# Editing a nanobody against a bacterial YlxR domain-containing protein

The site on this bacterial YlxR domain-containing protein posed a problem of mixed chemistry. Its helices placed lysines and glutamates beside aliphatic side chains, so a binder had to accommodate both charges and nonpolar surface within a small area.

Target sequence: MKKRTLDKKDIIRRCVGCGELKERSHLVKITKTHDTCEVVISPTSRHFGRSSYLCYNKECLKNAIKKRRLQKALKKEISASTLEHLENIIHK

Starting nanobody (VHH) sequence: QLQLVESGGGLVQAGGSMRLSCAASRNIEDDRVGWHRQAPGKQRELVAKIGLVSIQYADSVKGRFTISRDNTKNTVYLQMNSLKVEDTAVYYCAAYDGAENREYWGQGTQVTVSS

Modelled complex:
Amino acid sequence: MKKRTLDKKDIIRRCVGCGELKERSHLVKITKTHDTCEVVISPTSRHFGRSSYLCYNKECLKNAIKKRRLQKALKKEISASTLEHLENIIHK
Amino acid sequence: QLQLVESGGGLVQAGGSMRLSCAASRNIEDDRVGWHRQAPGKQRELVAKIGLVSIQYADSVKGRFTISRDNTKNTVYLQMNSLKVEDTAVYYCAAYDGAENREYWGQGTQVTVSS
């Protein structure tokens, strides 16, 4: 399959934490998979489903979770282990 | 530099309750803070951890212990209910400062649960 320019900086997505438009390469992708209904952080090309995007910073993470913006966008509660994984990616 | 001081340990009857406090020398809202315990002859184990958006418990304490944070007092608490003899251990407060990539530990507080 021919690789297109989809990897360029001009692919834009909205951060669920702050609501601002950002280059996709600067965002964490979080997907609720259609096949298992699992929430996967930084999914591979094999994970299909409802996706949301988040800036790599603590304030956006707090807004997304504590104001329930990520849960609403994915239409799914997020497990404690997945929250810990997301926190580790963003806050180390 | 971060200093952690545990308090609240002591002797308690099985079935009882106890609250441990971990007072920090600075604001720790952005730090991960956990309670660990070490029983005689055993390895130190994580009991509960509170992060920016996540809380984690060891399976052995789920439903009985609750970790919480009061950022106005720079203090993390461990509320321990329905205590068992198996909960007897030295309890340590630990904080991880990701910005400095450093761990800080308190001196520990003894919790003894008698039958």

All structures and binding effects described here were computed, not measured. Numbering is sequential along each chain and follows no antibody scheme.

In the starting model, binder CDR1 residues E29, D30 and R32 formed salt bridges with target K62, K58 and E87, respectively. In CDR2, K49 paired with target E84, while the backbones of L52, V53 and S54 all hydrogen-bonded to target E87. Each variant was made from the best design so far, called the template.

## 1. L52->K

After L52->K, the binder showed a large predicted loss in affinity relative to the template. Leucine had rested against target K58, K62 and E87, whereas the variant could not be placed reliably. A positive charge beside two target lysines was probably unfavorable.

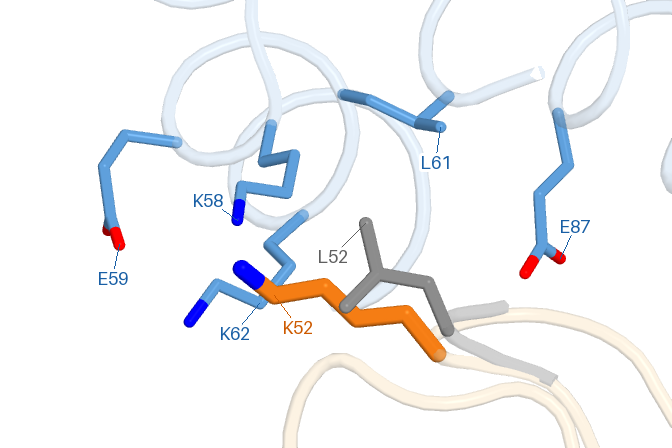
L52->K overlaid on the template's pose, with the old side chain gray, the new one orange and target residues, including K58, K62 and E87, blue. Only one of the repeated predictions is pictured each time, with dashes for its possible hydrogen bonds; the text goes by what most predictions agree on, which may be fewer bonds.

## 2. V53->W

Predicted affinity for the V53->W variant fell sharply. Valine had contacted target L61, I65 and E87, and no dependable binding mode emerged with tryptophan. The indole was plausibly too large to fit while the loop backbone stayed bonded to E87.

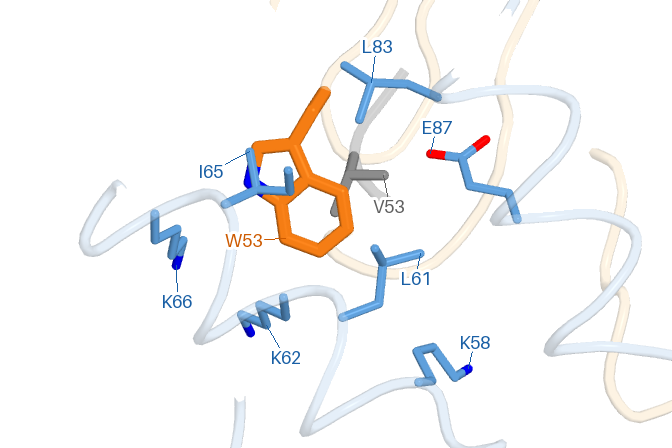
V53->W beside target L61, I65 and E87.

## 3. L52->N

The L52->N variant, set against the template, was modelled as a much weaker binder, with no well-defined complex. Asparagine is close to leucine in size but polar, suggesting that contact with the hydrocarbon stems of target K58 and K62 required a nonpolar partner.

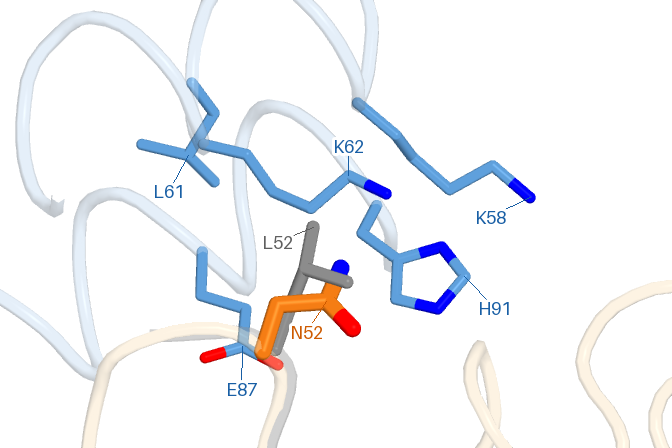
L52->N overlaid on the template's pose, near target K58, K62 and E87.

## 4. S54->R

After S54->R, computed affinity dropped far below the template's. Serine had lain against target L83 and E84 and hydrogen-bonded to E87. Although the nearby glutamates offered complementary charge, the variant's placement was uncertain, perhaps because a long, charged side chain fitted poorly beside L83.

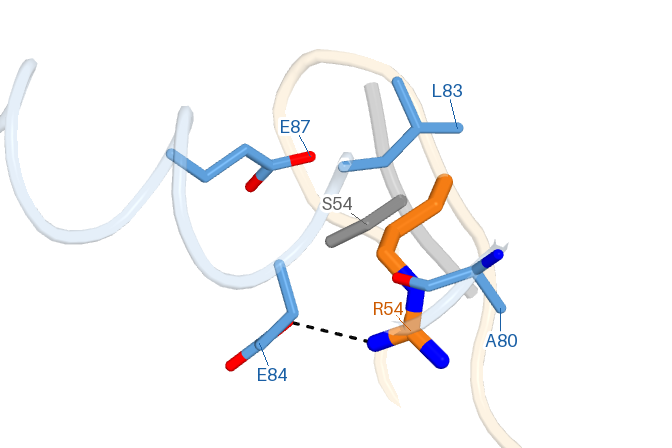
S54->R beside target A80, L83, E84 and E87.

## 5. D30->E

Predicted affinity for the D30->E variant stayed about the same, and the template was kept. The longer acid preserved the salt bridge to target K58 and added a backbone hydrogen bond to H91, but approached target E59. That repulsion may have offset the new bond.

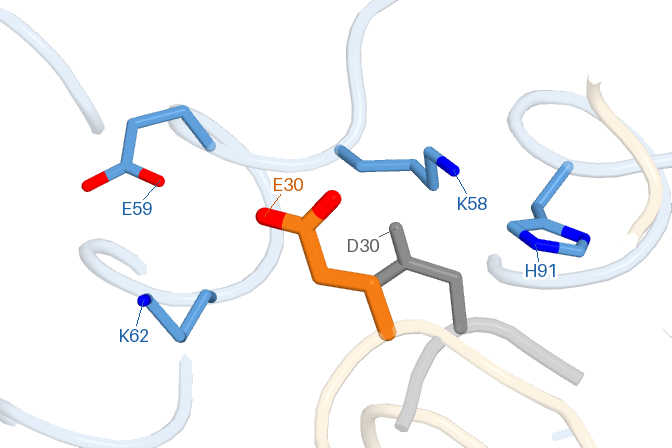
D30->E beside target K58, E59 and H91.

## 6. R32->M

The R32->M variant was predicted to bind far more weakly than the template. Arginine had engaged target E87 through both a salt bridge and a hydrogen bond to its backbone, and had also bonded to N88. Methionine offers neither charge nor side-chain donors, which probably explained why no convincing complex formed.

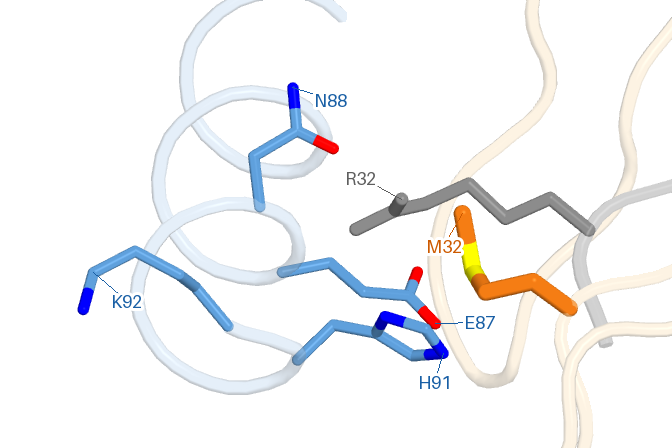
R32->M beside target E87, N88 and H91.

## 7. L52->W

After L52->W, the binder showed approximate parity with the template in predicted affinity, and the edit was not retained. Tryptophan kept the contacts with target K58 and E87, including the backbone bond, and exchanged K62 for L61, I90 and H91. Binder V53 also reached target L83. The position evidently had room for a larger hydrophobic group, although the extra contact brought no clear benefit.

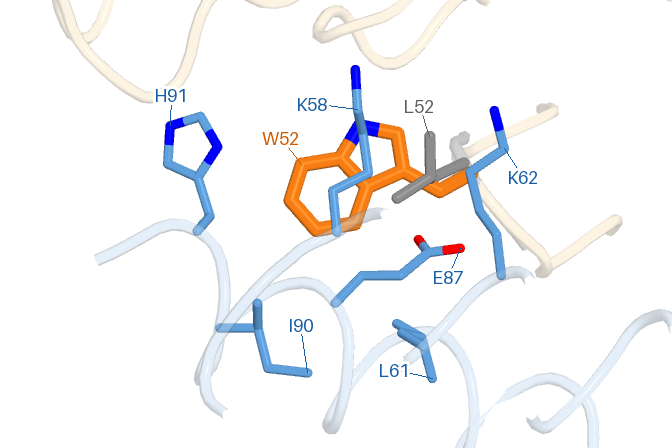
L52->W beside target K58, L61, E87, I90 and H91.

## 8. L52->R

Predicted affinity for the L52->R variant went down steeply, and leucine's packing gave way to an unresolved arrangement. As with lysine, the likely cause was a cation replacing nonpolar surface next to target K58 and K62.

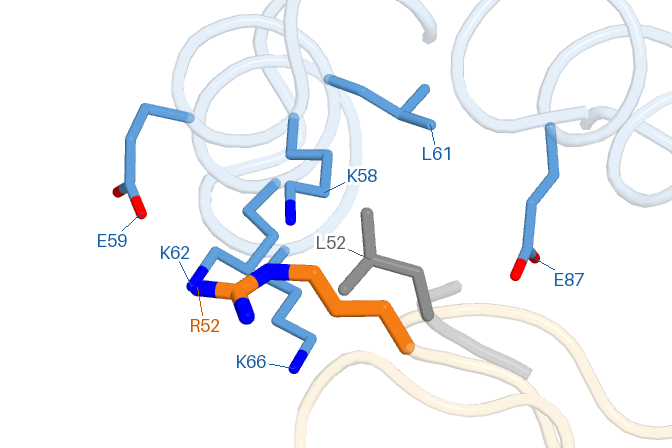
L52->R overlaid on the template's pose, near target K58, K62 and E87.

## 9. V53->L

The V53->L variant was a much weaker binder in the model and had no reliable orientation on the target. Because leucine is also hydrophobic, the loss pointed to shape: the surface at target L61 and I65 appeared to suit compact, beta-branched valine.

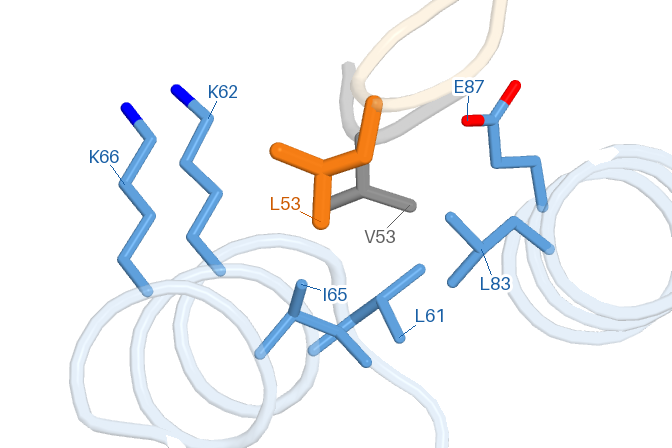
V53->L beside target L61, I65 and L83.

## 10. D30->I

After D30->I, the binder showed a predicted gain in affinity and became the template. Isoleucine gave up the salt bridge to target K58 and settled against H91, while binder E29 took over the pairing with K58. Binder R32 and V53 gained packing with target E84 and L83, respectively, and binder S54 lost its contact with E84. The gain plausibly came from adding nonpolar contact while the lysine still had an acidic partner.

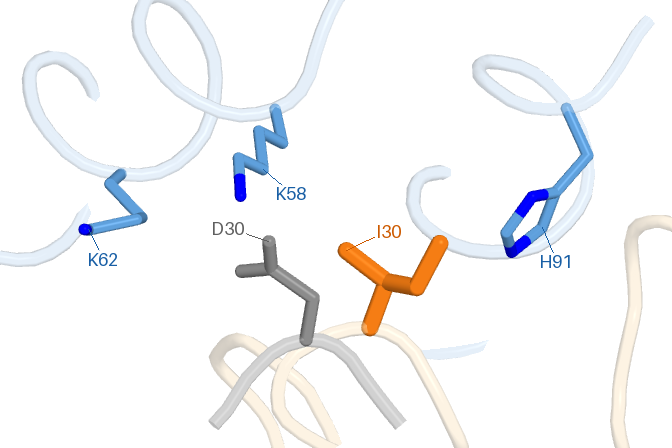
D30->I beside target K58, K62 and H91.

## 11. G51->K

Predicted affinity for the G51->K variant fell far below that of the new template. This CDR2 glycine had only grazed target E87, yet lysine left the complex poorly defined. The sparse contacts did not explain the loss, though a side chain may have distorted the loop.

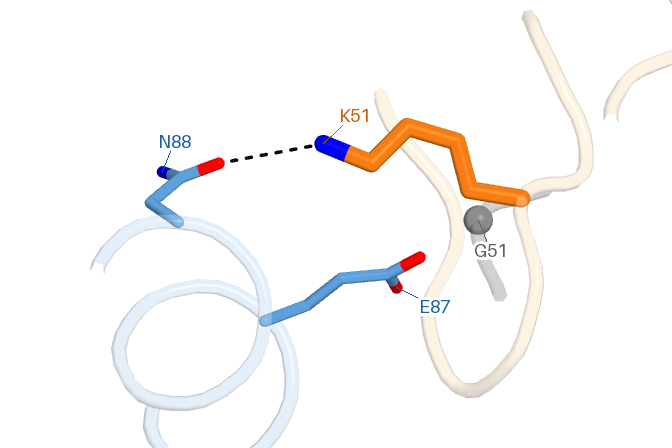
G51->K beside target E87 and N88.

## 12. G51->Y

The G51->Y variant, compared with the template, was computed to be a far weaker binder and could not be positioned with confidence. Tyrosine is neutral, so crowding or altered backbone geometry near target E87 seemed a likelier cause than charge.

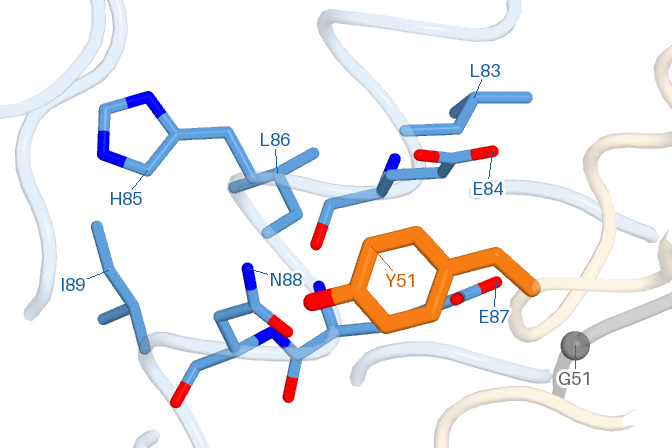
G51->Y overlaid on the template's pose, near target E84, E87 and N88.

## 13. G98->D

After G98->D, the binder showed a predicted loss in affinity. The CDR3 glycine had made only marginal contact with target H91, whereas aspartate packed against it, hydrogen-bonded to it and paired with target K58. Binder I30 also gained a backbone bond to K58, and binder S54 regained contact with target E84.

However, binder E29 lost its salt bridge to K58, and binder R32 lost both its bridge to target E87 and its packing with E84. The displaced interactions apparently mattered more than the added ones.

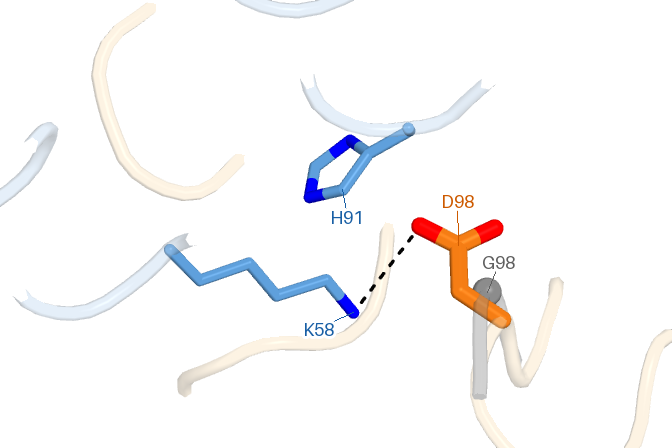
G98->D near target K58 and H91, with the template overlaid on the variant's pose.

## 14. G51->N

Predicted affinity for the G51->N variant dropped greatly, and no trustworthy binding geometry remained. Even a modest side chain was not tolerated at this position near target E87, suggesting that CDR2 needed glycine's minimal size or conformational freedom.

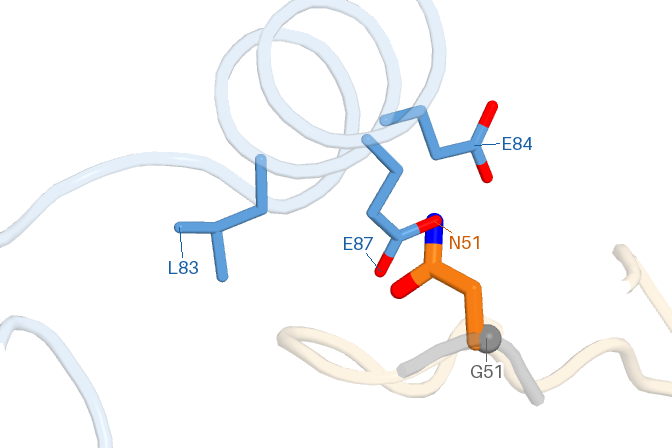
G51->N overlaid on the template's pose, near target L83, E84 and E87.

## 15. V53->M

The V53->M variant was expected to bind much more weakly than the template. Valine had been surrounded by target L61, K62, I65, L83 and E87, and methionine gave no credible replacement for that arrangement. Flexibility apparently could not compensate for extra length.

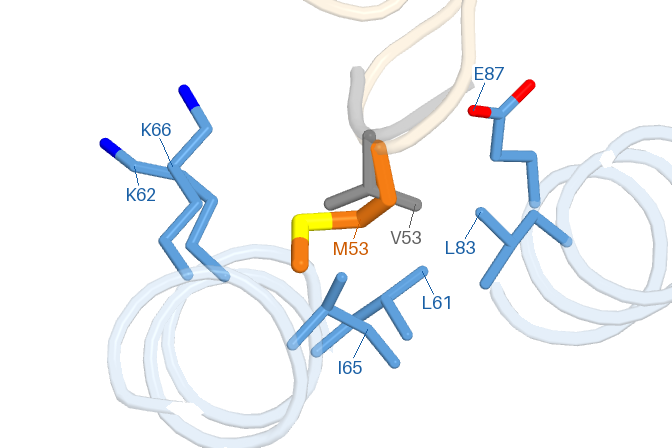
V53->M overlaid on the template's pose, near target L61, I65, L83 and E87.

## 16. S54->Y

After S54->Y, modelled affinity roughly matched that of the template, which was kept. Tyrosine extended packing from target L83 to E84 and E87 but lost serine's hydrogen bonds to E87. Elsewhere, the binder's L52 backbone and Q56 gained hydrogen bonds to target K66 and E84, respectively. Binder E29 lost its bridge to target K58, and binder R32 lost its E87 bridge and E84 packing. These changes seemed to cancel.

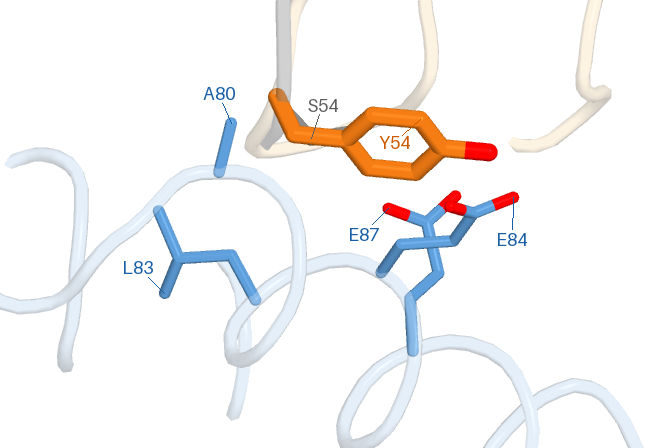
S54->Y beside target A80, L83, E84 and E87.

## 17. S54->T

Predicted affinity for the S54->T variant went up, and it became the template. Threonine preserved serine's backbone and side-chain hydrogen bonds to target E87 while extending packing from L83 to E84 and E87. Its methyl group probably improved the fit without displacing the hydroxyl.

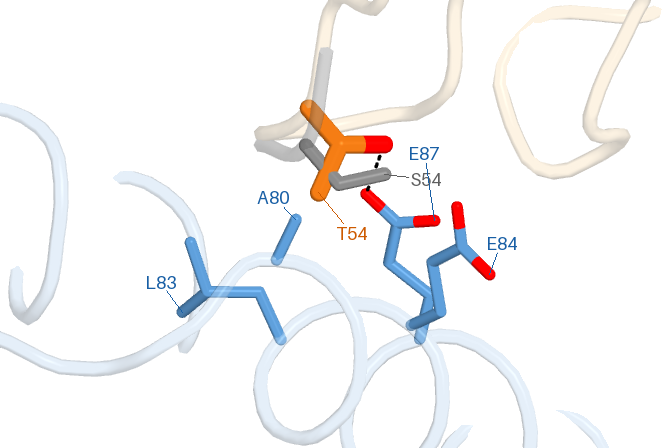
S54->T beside target A80, L83, E84 and E87.

## The final design and the target's preferences

The best design carried D30->I and S54->T. It was predicted to bind far better than the starting nanobody, although confidence in its modelled interface was moderate.

Final sequence: QLQLVESGGGLVQAGGSMRLSCAASRNIEIDRVGWHRQAPGKQRELVAKIGLVTIQYADSVKGRFTISRDNTKNTVYLQMNSLKVEDTAVYYCAAYDGAENREYWGQGTQVTVSS

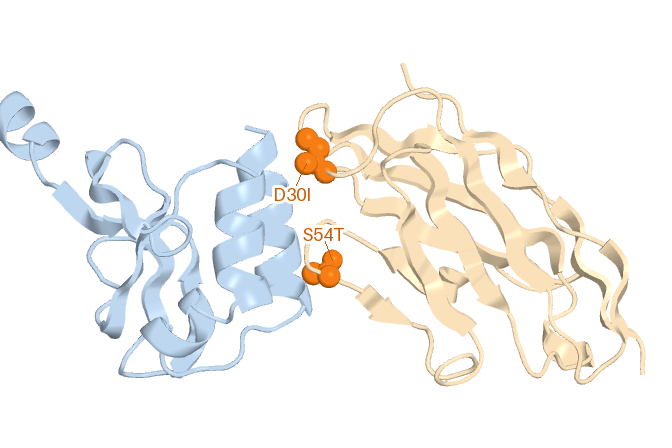
The final complex, with the target pale blue, the binder pale orange and the side chains introduced by D30->I and S54->T as orange spheres.

The predictions favored a binder organized around target E87, held by the backbone of binder positions 52 to 54, the T54 hydroxyl and R32. In CDR2, they favored glycine at 51, a hydrophobic residue at 52 (leucine, with tryptophan about equal), compact valine at 53 against target L61, I65 and L83, and threonine at 54.

Around this core, the favored design paired binder E29 with target K58 and K62, and binder K49 with target E84, although neither binder position was varied. Target H91 was met by nonpolar I30 in CDR1 and by G98 and A99 in CDR3.

The predictions argued against side chains at binder position 51, polar or cationic residues at 52, anything larger than valine at 53, arginine at 54 and removal of R32. They also disfavored aspartate at 98, whose new contacts came at the expense of existing salt bridges.